Antibody replacements against a Coriobacteriia transcriptional regulator

The target is the anaerobic benzoate catabolism transcriptional regulator from Coriobacteriia, possibly a single domain of it.

Target sequence: MDESRFRNTRIELGSTIKRLRVAQGLSQRKLALMIGMDYSYICNIENGRANASIDALLKIADGLGVRLRDLIP

Starting antibody Fv, numbered sequentially along each chain: VH: EVQLVQSGAEVKKPGSSVKVSCKASGGTFSSARISWVRQAPGQGLEWMGVIIVIVDLANYAQKFQGRVTITADESTSTAYMELSSLRSEDTAVYYCARSSPSYSRTALAYWGQGTLVTVSS VL: NFMLTQPHSVSESPGKTVTISCTRSSGSIDPGFLQWYQQRPGSAPTTVIYEESKRPSGVPDRFSGSIDSSSNSASLTISGLKTEDEADYYCQSRDIDTNSLVFGGGTKLTVL

In silico complex, binder last:
């Protein structure tokens, strides 16, 4: 399946994560530490460059104190 | 077993500061989010702020920004709330409360016993 | 930001059912996590409902929670009312955009 077909959804997902992270005063590095995720992976997810796994999104949602559905556009 | 034990009641004069402690036992302190909530006599619950222990990041309610400082000491598993420039309106019971990372991060699952702070001249 | 509005007081007889409302002033009630706390006189609050409708272990099943999107409100329902249920009840949500917790004004439940 052509990855570019999903680019808009990834960008929207990443934008939501960034907005919620910034609202809490968290840097990408602090979020990474808090949830035990690689910093560069969070950066790539937020910029729509990664095909984030469900488990990665669950960790992010947990760390941000939201539901998985709150991240999904 | 998560338990939160707070420091004892205090009587303070207007213009002074108070620092209330909250010692946690049970559970993992480094993963804790500790909120502070106050309740004036005969009044409702008022959220003051939170500390996210592992990243040492505090967020405050706008009403208290500039007067409240929330900190944590991992070596003693203790959170602190300091409120400065006290007024008579700050007379209240102050609670610490912990969110549970395994349930809802917004639910305050465990509460301390409360610390009465009385501000009088 | 938003407010959560609760009735100041409600009363009902033992054995009956009471419902306590919690209405959000702006934004959809669905996006936030909604909790209910019971506070008996002289005691710290305890959680009776979390995540809109879930009960912590040890909370009787006569306590239930629900959401009504059309009225932008949540409800705590207590059936089979007992005199020990007499307490103050608070709803609470999170403002995810400001990372704040918001409490309702509280409802005094009297069991007559």

All structures and effects described here come from computation, not from experiment.

Problem: Is the heavy-chain I54→V/V55→Y mutant predicted to bind more or less avidly than the starting sequence?

Solution: Less avidly. Originally both residues rest against target M34, and V55 also meets target K30. The mutant cannot be placed reliably, and neither replacement can be blamed alone. The parent sequence, meaning the best design so far, stays unchanged.

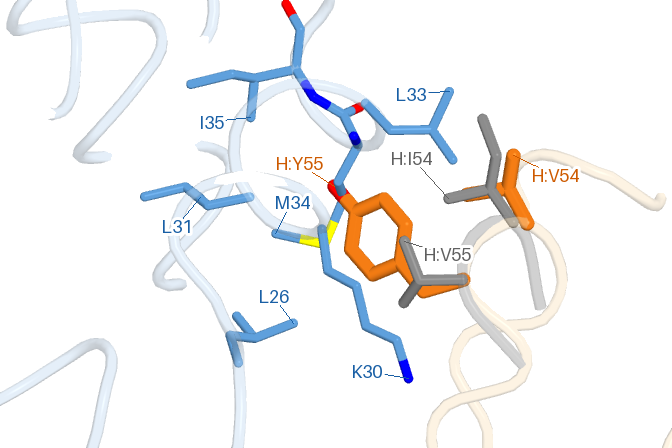
Heavy-chain I54→V/V55→Y overlaid on the parent pose near target K30, L33 and M34, with old side chains gray, new ones orange and target residues blue. Each close-up shows one of several predicted models, with close polar atoms joined by dashes; the discussion ignores those that don't recur across predictions.

Problem: Is binding lost with light-chain R94→L?

Solution: Yes, predicted binding declines. The arginine hydrogen-bonds to the backbone of target L64 and G65 and lies against G65. A leucine side chain cannot make those bonds, which may matter in this parent sequence, but the mutant's pose is uncertain.

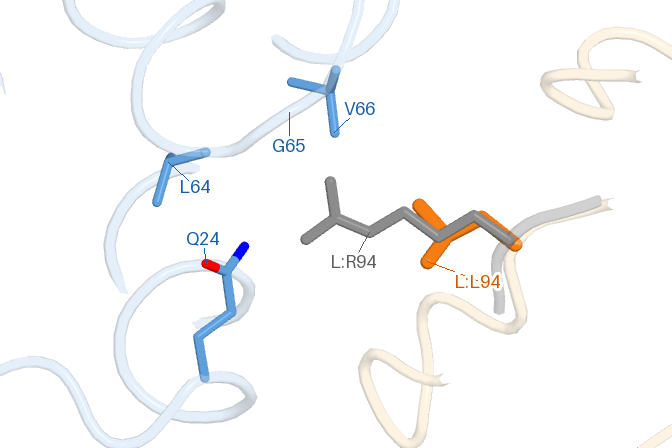
Light-chain R94→L overlaid on the parent pose near target L64, G65 and V66.

Problem: Heavy-chain P101→L: good idea or bad idea for binding?

Solution: Bad idea; modelled binding drops. The proline has no lasting contact with the target and the mutant has no dependable pose, so contacts do not explain the loss. Proline's rigidity may help shape CDR-H3.

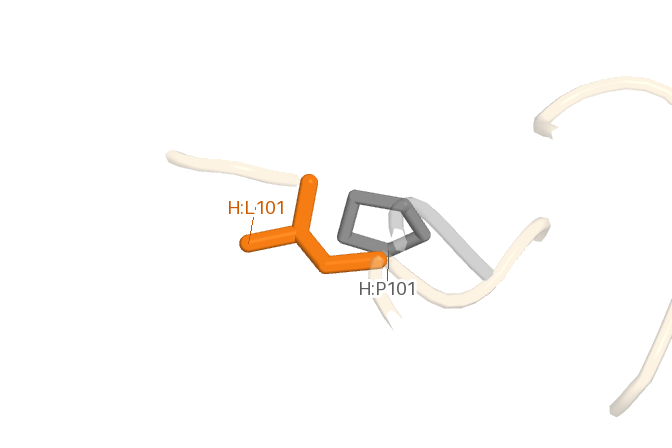
Heavy-chain P101→L, with no target residue close enough to draw.

Problem: Up, down or flat: where does binding go after heavy-chain R105→H?

Solution: About flat, by prediction. Arginine forms a salt bridge with target D62 and hydrogen-bonds to the backbone of D62 and V66. Histidine keeps the packing against target D62 and G65 and hydrogen-bonds to D62's side chain and backbone, which apparently compensates. The parent sequence keeps R105.

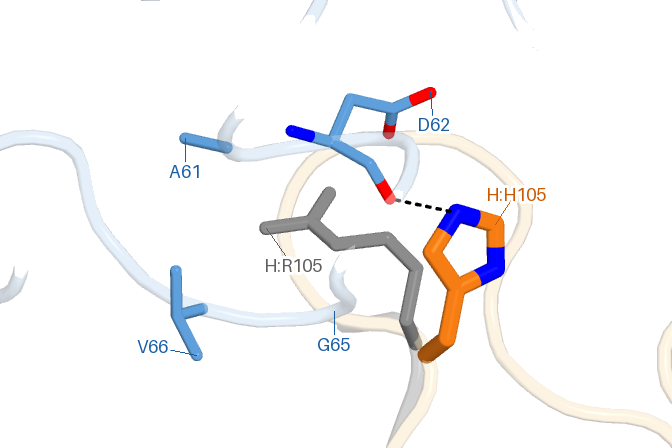
Heavy-chain R105→H beside target D62, G65 and V66.

Problem: Would you expect light-chain E52→D to loosen the antibody's hold?

Solution: Yes, the computed hold loosens. The glutamate forms a salt bridge with target R67. Aspartate keeps the charge but is one carbon shorter and may not reach, though there is no trustworthy pose to confirm this.

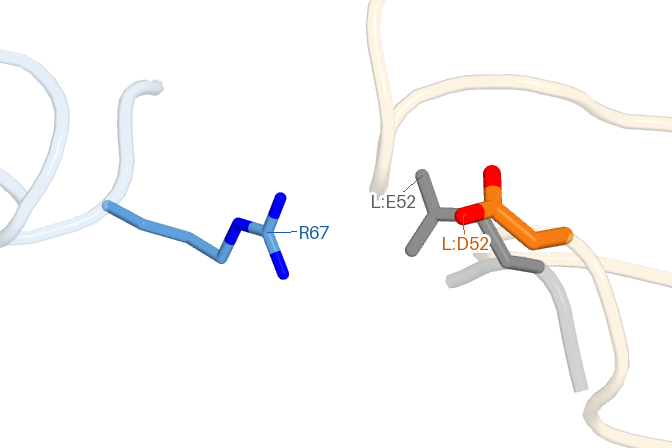
Light-chain E52→D beside target R67.

Problem: Does the heavy-chain V55→E/light-chain R94→S mutant bind more or less avidly than the parent sequence?

Solution: Less avidly, as modelled. A charge replaces the valine lying against target K30 and M34, while a short serine replaces the arginine bonded to the backbone of target L64 and G65. No clear binding arrangement emerges, and either replacement could be responsible.

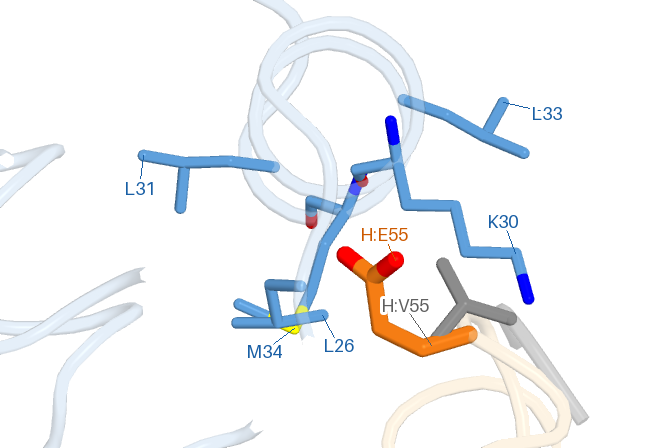
Heavy-chain V55→E overlaid on the parent pose near target K30, L33 and M34.

Problem: Does binding suffer with light-chain N99→R?

Solution: Yes, it is predicted to decline. The small, neutral asparagine sits against target Q24. A long, charged arginine may fit poorly there, although its own contacts remain unresolved.

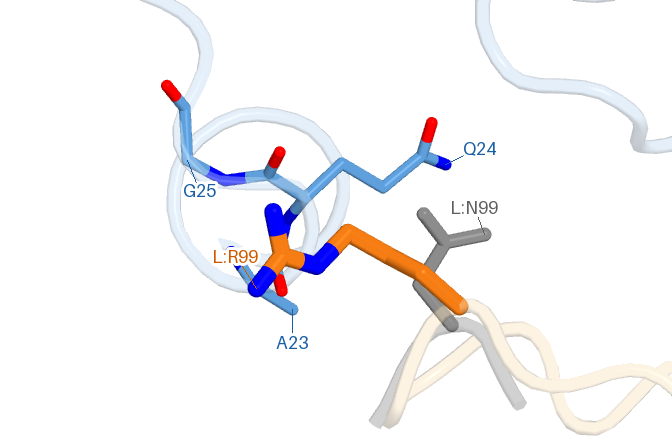
Light-chain N99→R beside target A23, Q24 and G25.

Problem: Is light-chain I96→F a good or a bad idea for binding?

Solution: A bad one; expected affinity falls. Isoleucine nestles against the hydrophobic target residues L20 and V66. Phenylalanine is also hydrophobic, so the bulk or shape of its ring is a plausible cause, but the mutant cannot be positioned with confidence.

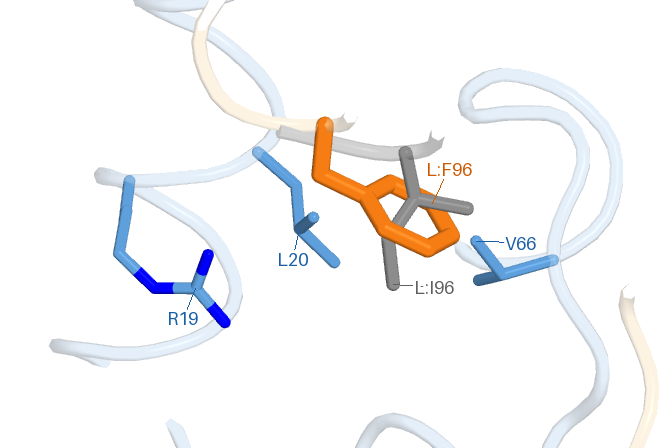
Light-chain I96→F beside target R19, L20 and V66.

Problem: After heavy-chain N59→G, is binding up, down or flat?

Solution: Down, in the prediction. The asparagine hydrogen-bonds to the backbone of target Q24. Glycine removes that side chain and adds flexibility, either of which might explain why the mutant finds no convincing pose.

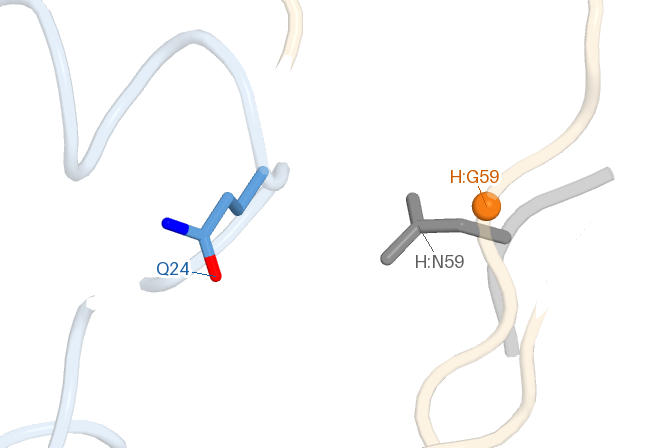
Heavy-chain N59→G beside target Q24.

Problem: Should heavy-chain L57→F be expected to loosen the grip on the target?

Solution: Yes, the modelled grip weakens. Leucine lies against G25 and L26 in a target loop. An aromatic ring may be too large for that spot, though the mutant's placement is too doubtful to show a clash.

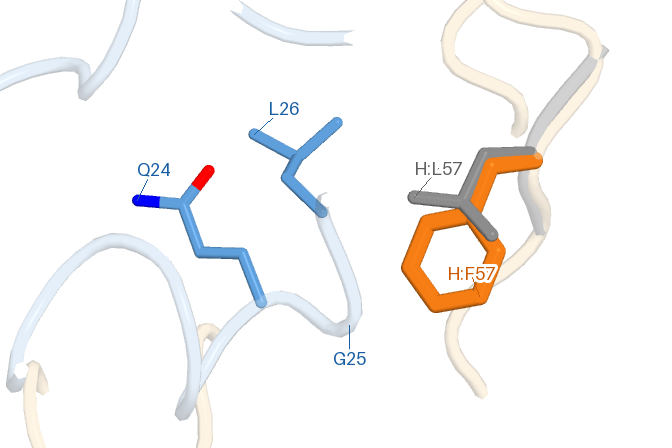
Heavy-chain L57→F overlaid on the parent pose near target Q24, G25 and L26.

Problem: Does light-chain R94→E make the antibody bind more or less avidly?

Solution: Less avidly, by computation, and without a reliable pose. Glutamate reverses the charge and cannot donate arginine's hydrogen bonds to the backbone of target L64 and G65. A negative group near backbone oxygens is probably unfavorable.

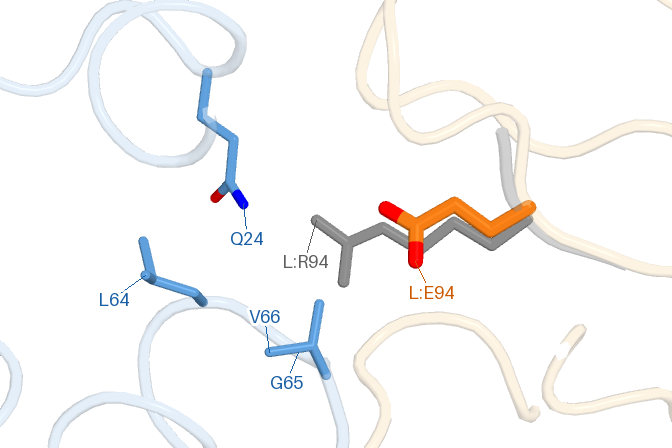
Light-chain R94→E overlaid on the parent pose near target L64, G65 and V66.

Problem: Is any binding lost with heavy-chain R33→P?

Solution: Yes, predicted binding falls. The arginine hydrogen-bonds to the backbone of target G63. Proline cannot supply that bond and may also distort CDR-H1; how the mutant would sit is unclear.

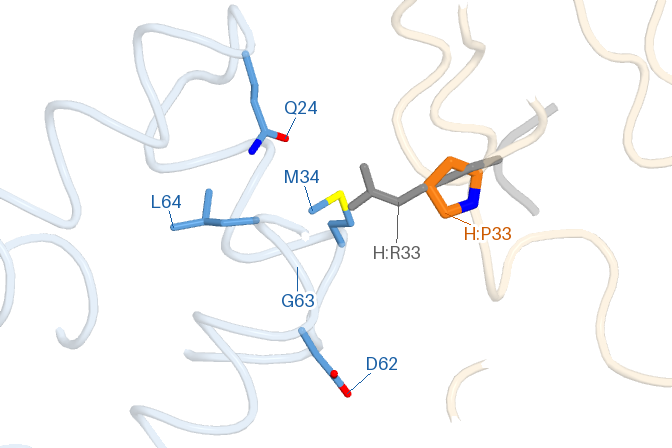
Heavy-chain R33→P beside target D62, G63 and L64.

Problem: Light-chain F33→Y: good or bad for binding?

Solution: Good; predicted affinity rises. Phenylalanine leans on target V66 and R67. Tyrosine keeps those contacts, also touches target D70, and hydrogen-bonds to D70 and the backbone of R67. The added hydroxyl likely accounts for the gain, and this mutant becomes the parent sequence.

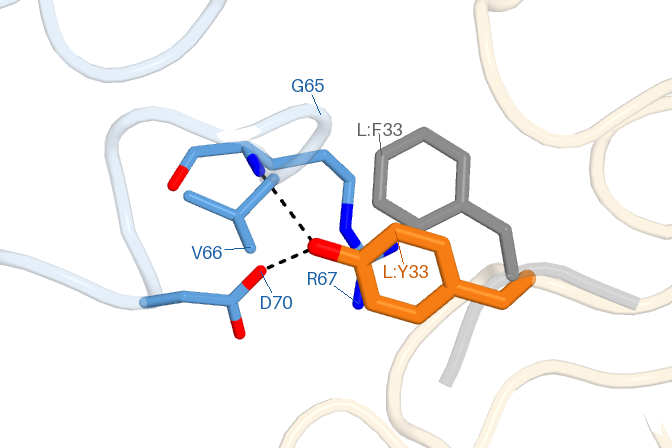
Light-chain F33→Y beside target V66, R67 and D70.

Problem: Up, down or flat: what happens to binding with heavy-chain L57→V/light-chain R94→L?

Solution: Modelled binding goes up. Heavy-chain V57 keeps leucine's contacts with target G25 and L26 and adds K30. Nearby, heavy-chain V55 gains a hydrogen bond from its backbone to target K30 and a contact with L33, while heavy-chain I54 eases off target M34. Light-chain L94 gives up arginine's hydrogen bonds and only grazes target G65.

The smaller valine may let CDR-H2 settle differently. Light-chain R94→L fared worse alone, but that was before light-chain Y33 was present, so the credit cannot be divided here. Both replacements are carried forward.

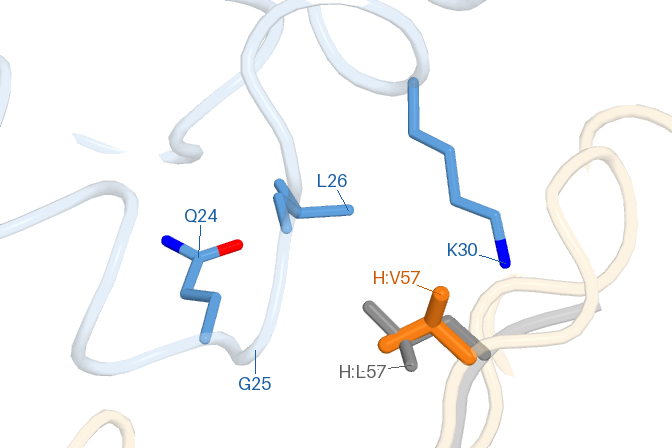
Heavy-chain L57→V beside target G25, L26 and K30.

Problem: Would you expect heavy-chain I54→L to loosen the hold?

Solution: No, the predicted hold tightens. In the current parent sequence, isoleucine only brushes target L33 and M34, whereas leucine packs against both. Branching farther from the backbone seems to bring the same hydrophobic bulk within reach of this helix. L54 is kept.

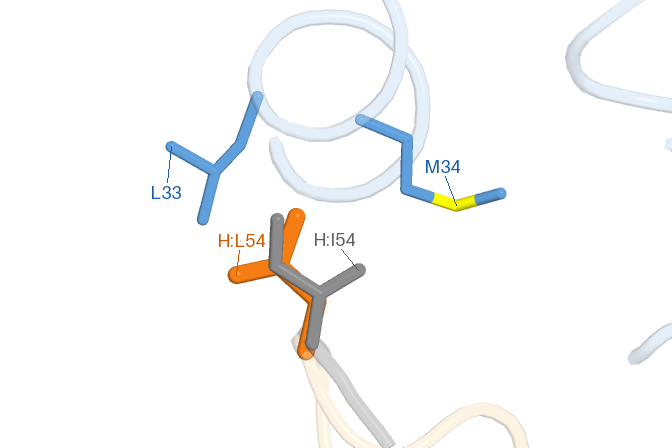
Heavy-chain I54→L beside target L33 and M34.

Problem: Does the heavy-chain V57→I/light-chain E51→T mutant bind more or less avidly than the parent sequence?

Solution: Less avidly, as computed. Isoleucine retains valine's contacts with target L26 and K30 but loses G25. Threonine loses glutamate's faint contact with target R67, although the backbone of light-chain P31 gains a hydrogen bond to R67. Either replacement may carry the cost, and neither is kept.

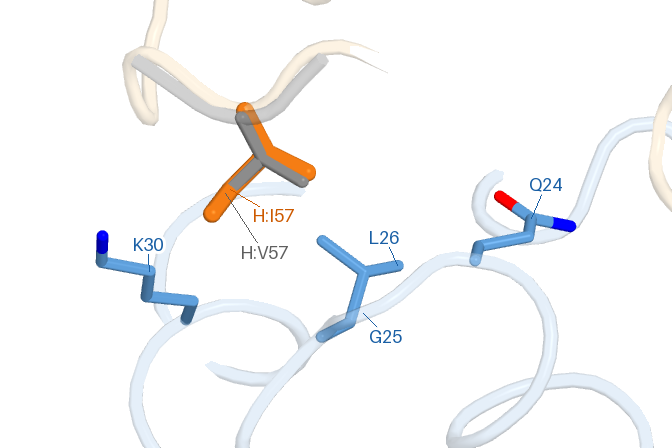
Heavy-chain V57→I beside target G25, L26 and K30.

Problem: Is binding lost with light-chain P31→T?

Solution: No, a gain is predicted. Proline rests against target R69, while threonine merely skims target D70. Around it, the backbones of light-chain D30 and G32 gain hydrogen bonds to target R69 and D70 respectively, and heavy-chain T106 meets target G65. Light-chain Y33 loses its hydrogen bonds to the target and its packing against D70. Removing proline's constraint may let CDR-L1 fit better overall, and T31 joins the parent sequence.

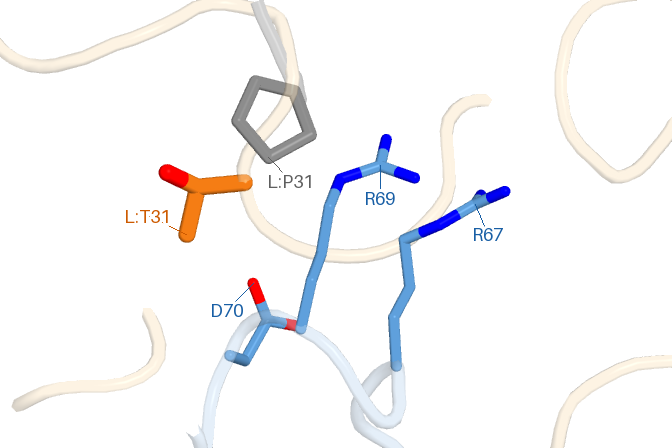
Light-chain P31→T beside target R67, R69 and D70.

The best design overall carries heavy-chain I54→L/L57→V and light-chain P31→T/F33→Y/R94→L. Its interface is confidently modelled, and it is predicted to bind far better than the starting antibody.

Final sequence: VH: EVQLVQSGAEVKKPGSSVKVSCKASGGTFSSARISWVRQAPGQGLEWMGVIIVLVDVANYAQKFQGRVTITADESTSTAYMELSSLRSEDTAVYYCARSSPSYSRTALAYWGQGTLVTVSS VL: NFMLTQPHSVSESPGKTVTISCTRSSGSIDTGYLQWYQQRPGSAPTTVIYEESKRPSGVPDRFSGSIDSSSNSASLTISGLKTEDEADYYCQSLDIDTNSLVFGGGTKLTVL

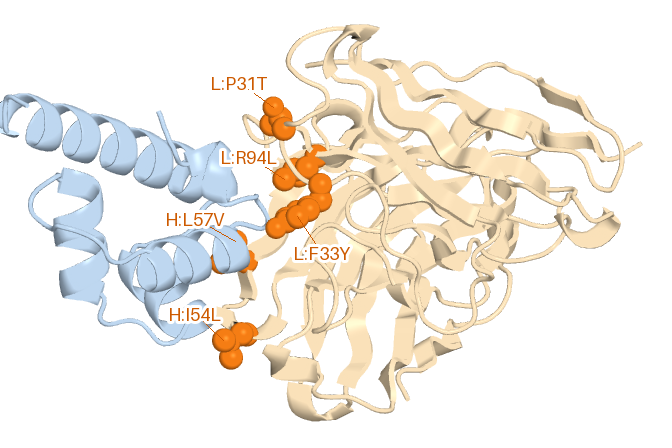
The whole final complex, with the target pale blue, the antibody pale orange and side chains that differ from the start as orange spheres.

Against this target, the predictions favor aliphatic side chains of well-matched shape on the hydrophobic patches. In the heavy chain, that means L54 against target L33 and M34, V55 against K30 and M34, and V57 against L26 and K30. In the light chain, I96 suits target L20 and V66. Light-chain Y33 supplies a ring against target V66 and R67, and threonine is preferred to proline at light-chain position 31, where the neighboring backbone bonds to target R69 and D70.

The favored polar contacts are salt bridges from light-chain E52 and D97 to target R67 and R19 respectively, a hydrogen bond from heavy-chain R33 to the backbone of target G63, and the amides of heavy-chain N59 and light-chain N99 at target Q24. Target D62 accepts arginine or histidine at heavy-chain position 105 about equally.

The predictions argue against phenylalanine at heavy-chain 57 or light-chain 96, a shorter acid at light-chain 52, glutamate at light-chain 94, arginine at light-chain 99, and heavy-chain R33→P, N59→G or P101→L. Leucine at light-chain 94 needs judging in context: it lowers predicted binding alone in the starting antibody, yet it is part of the best combination.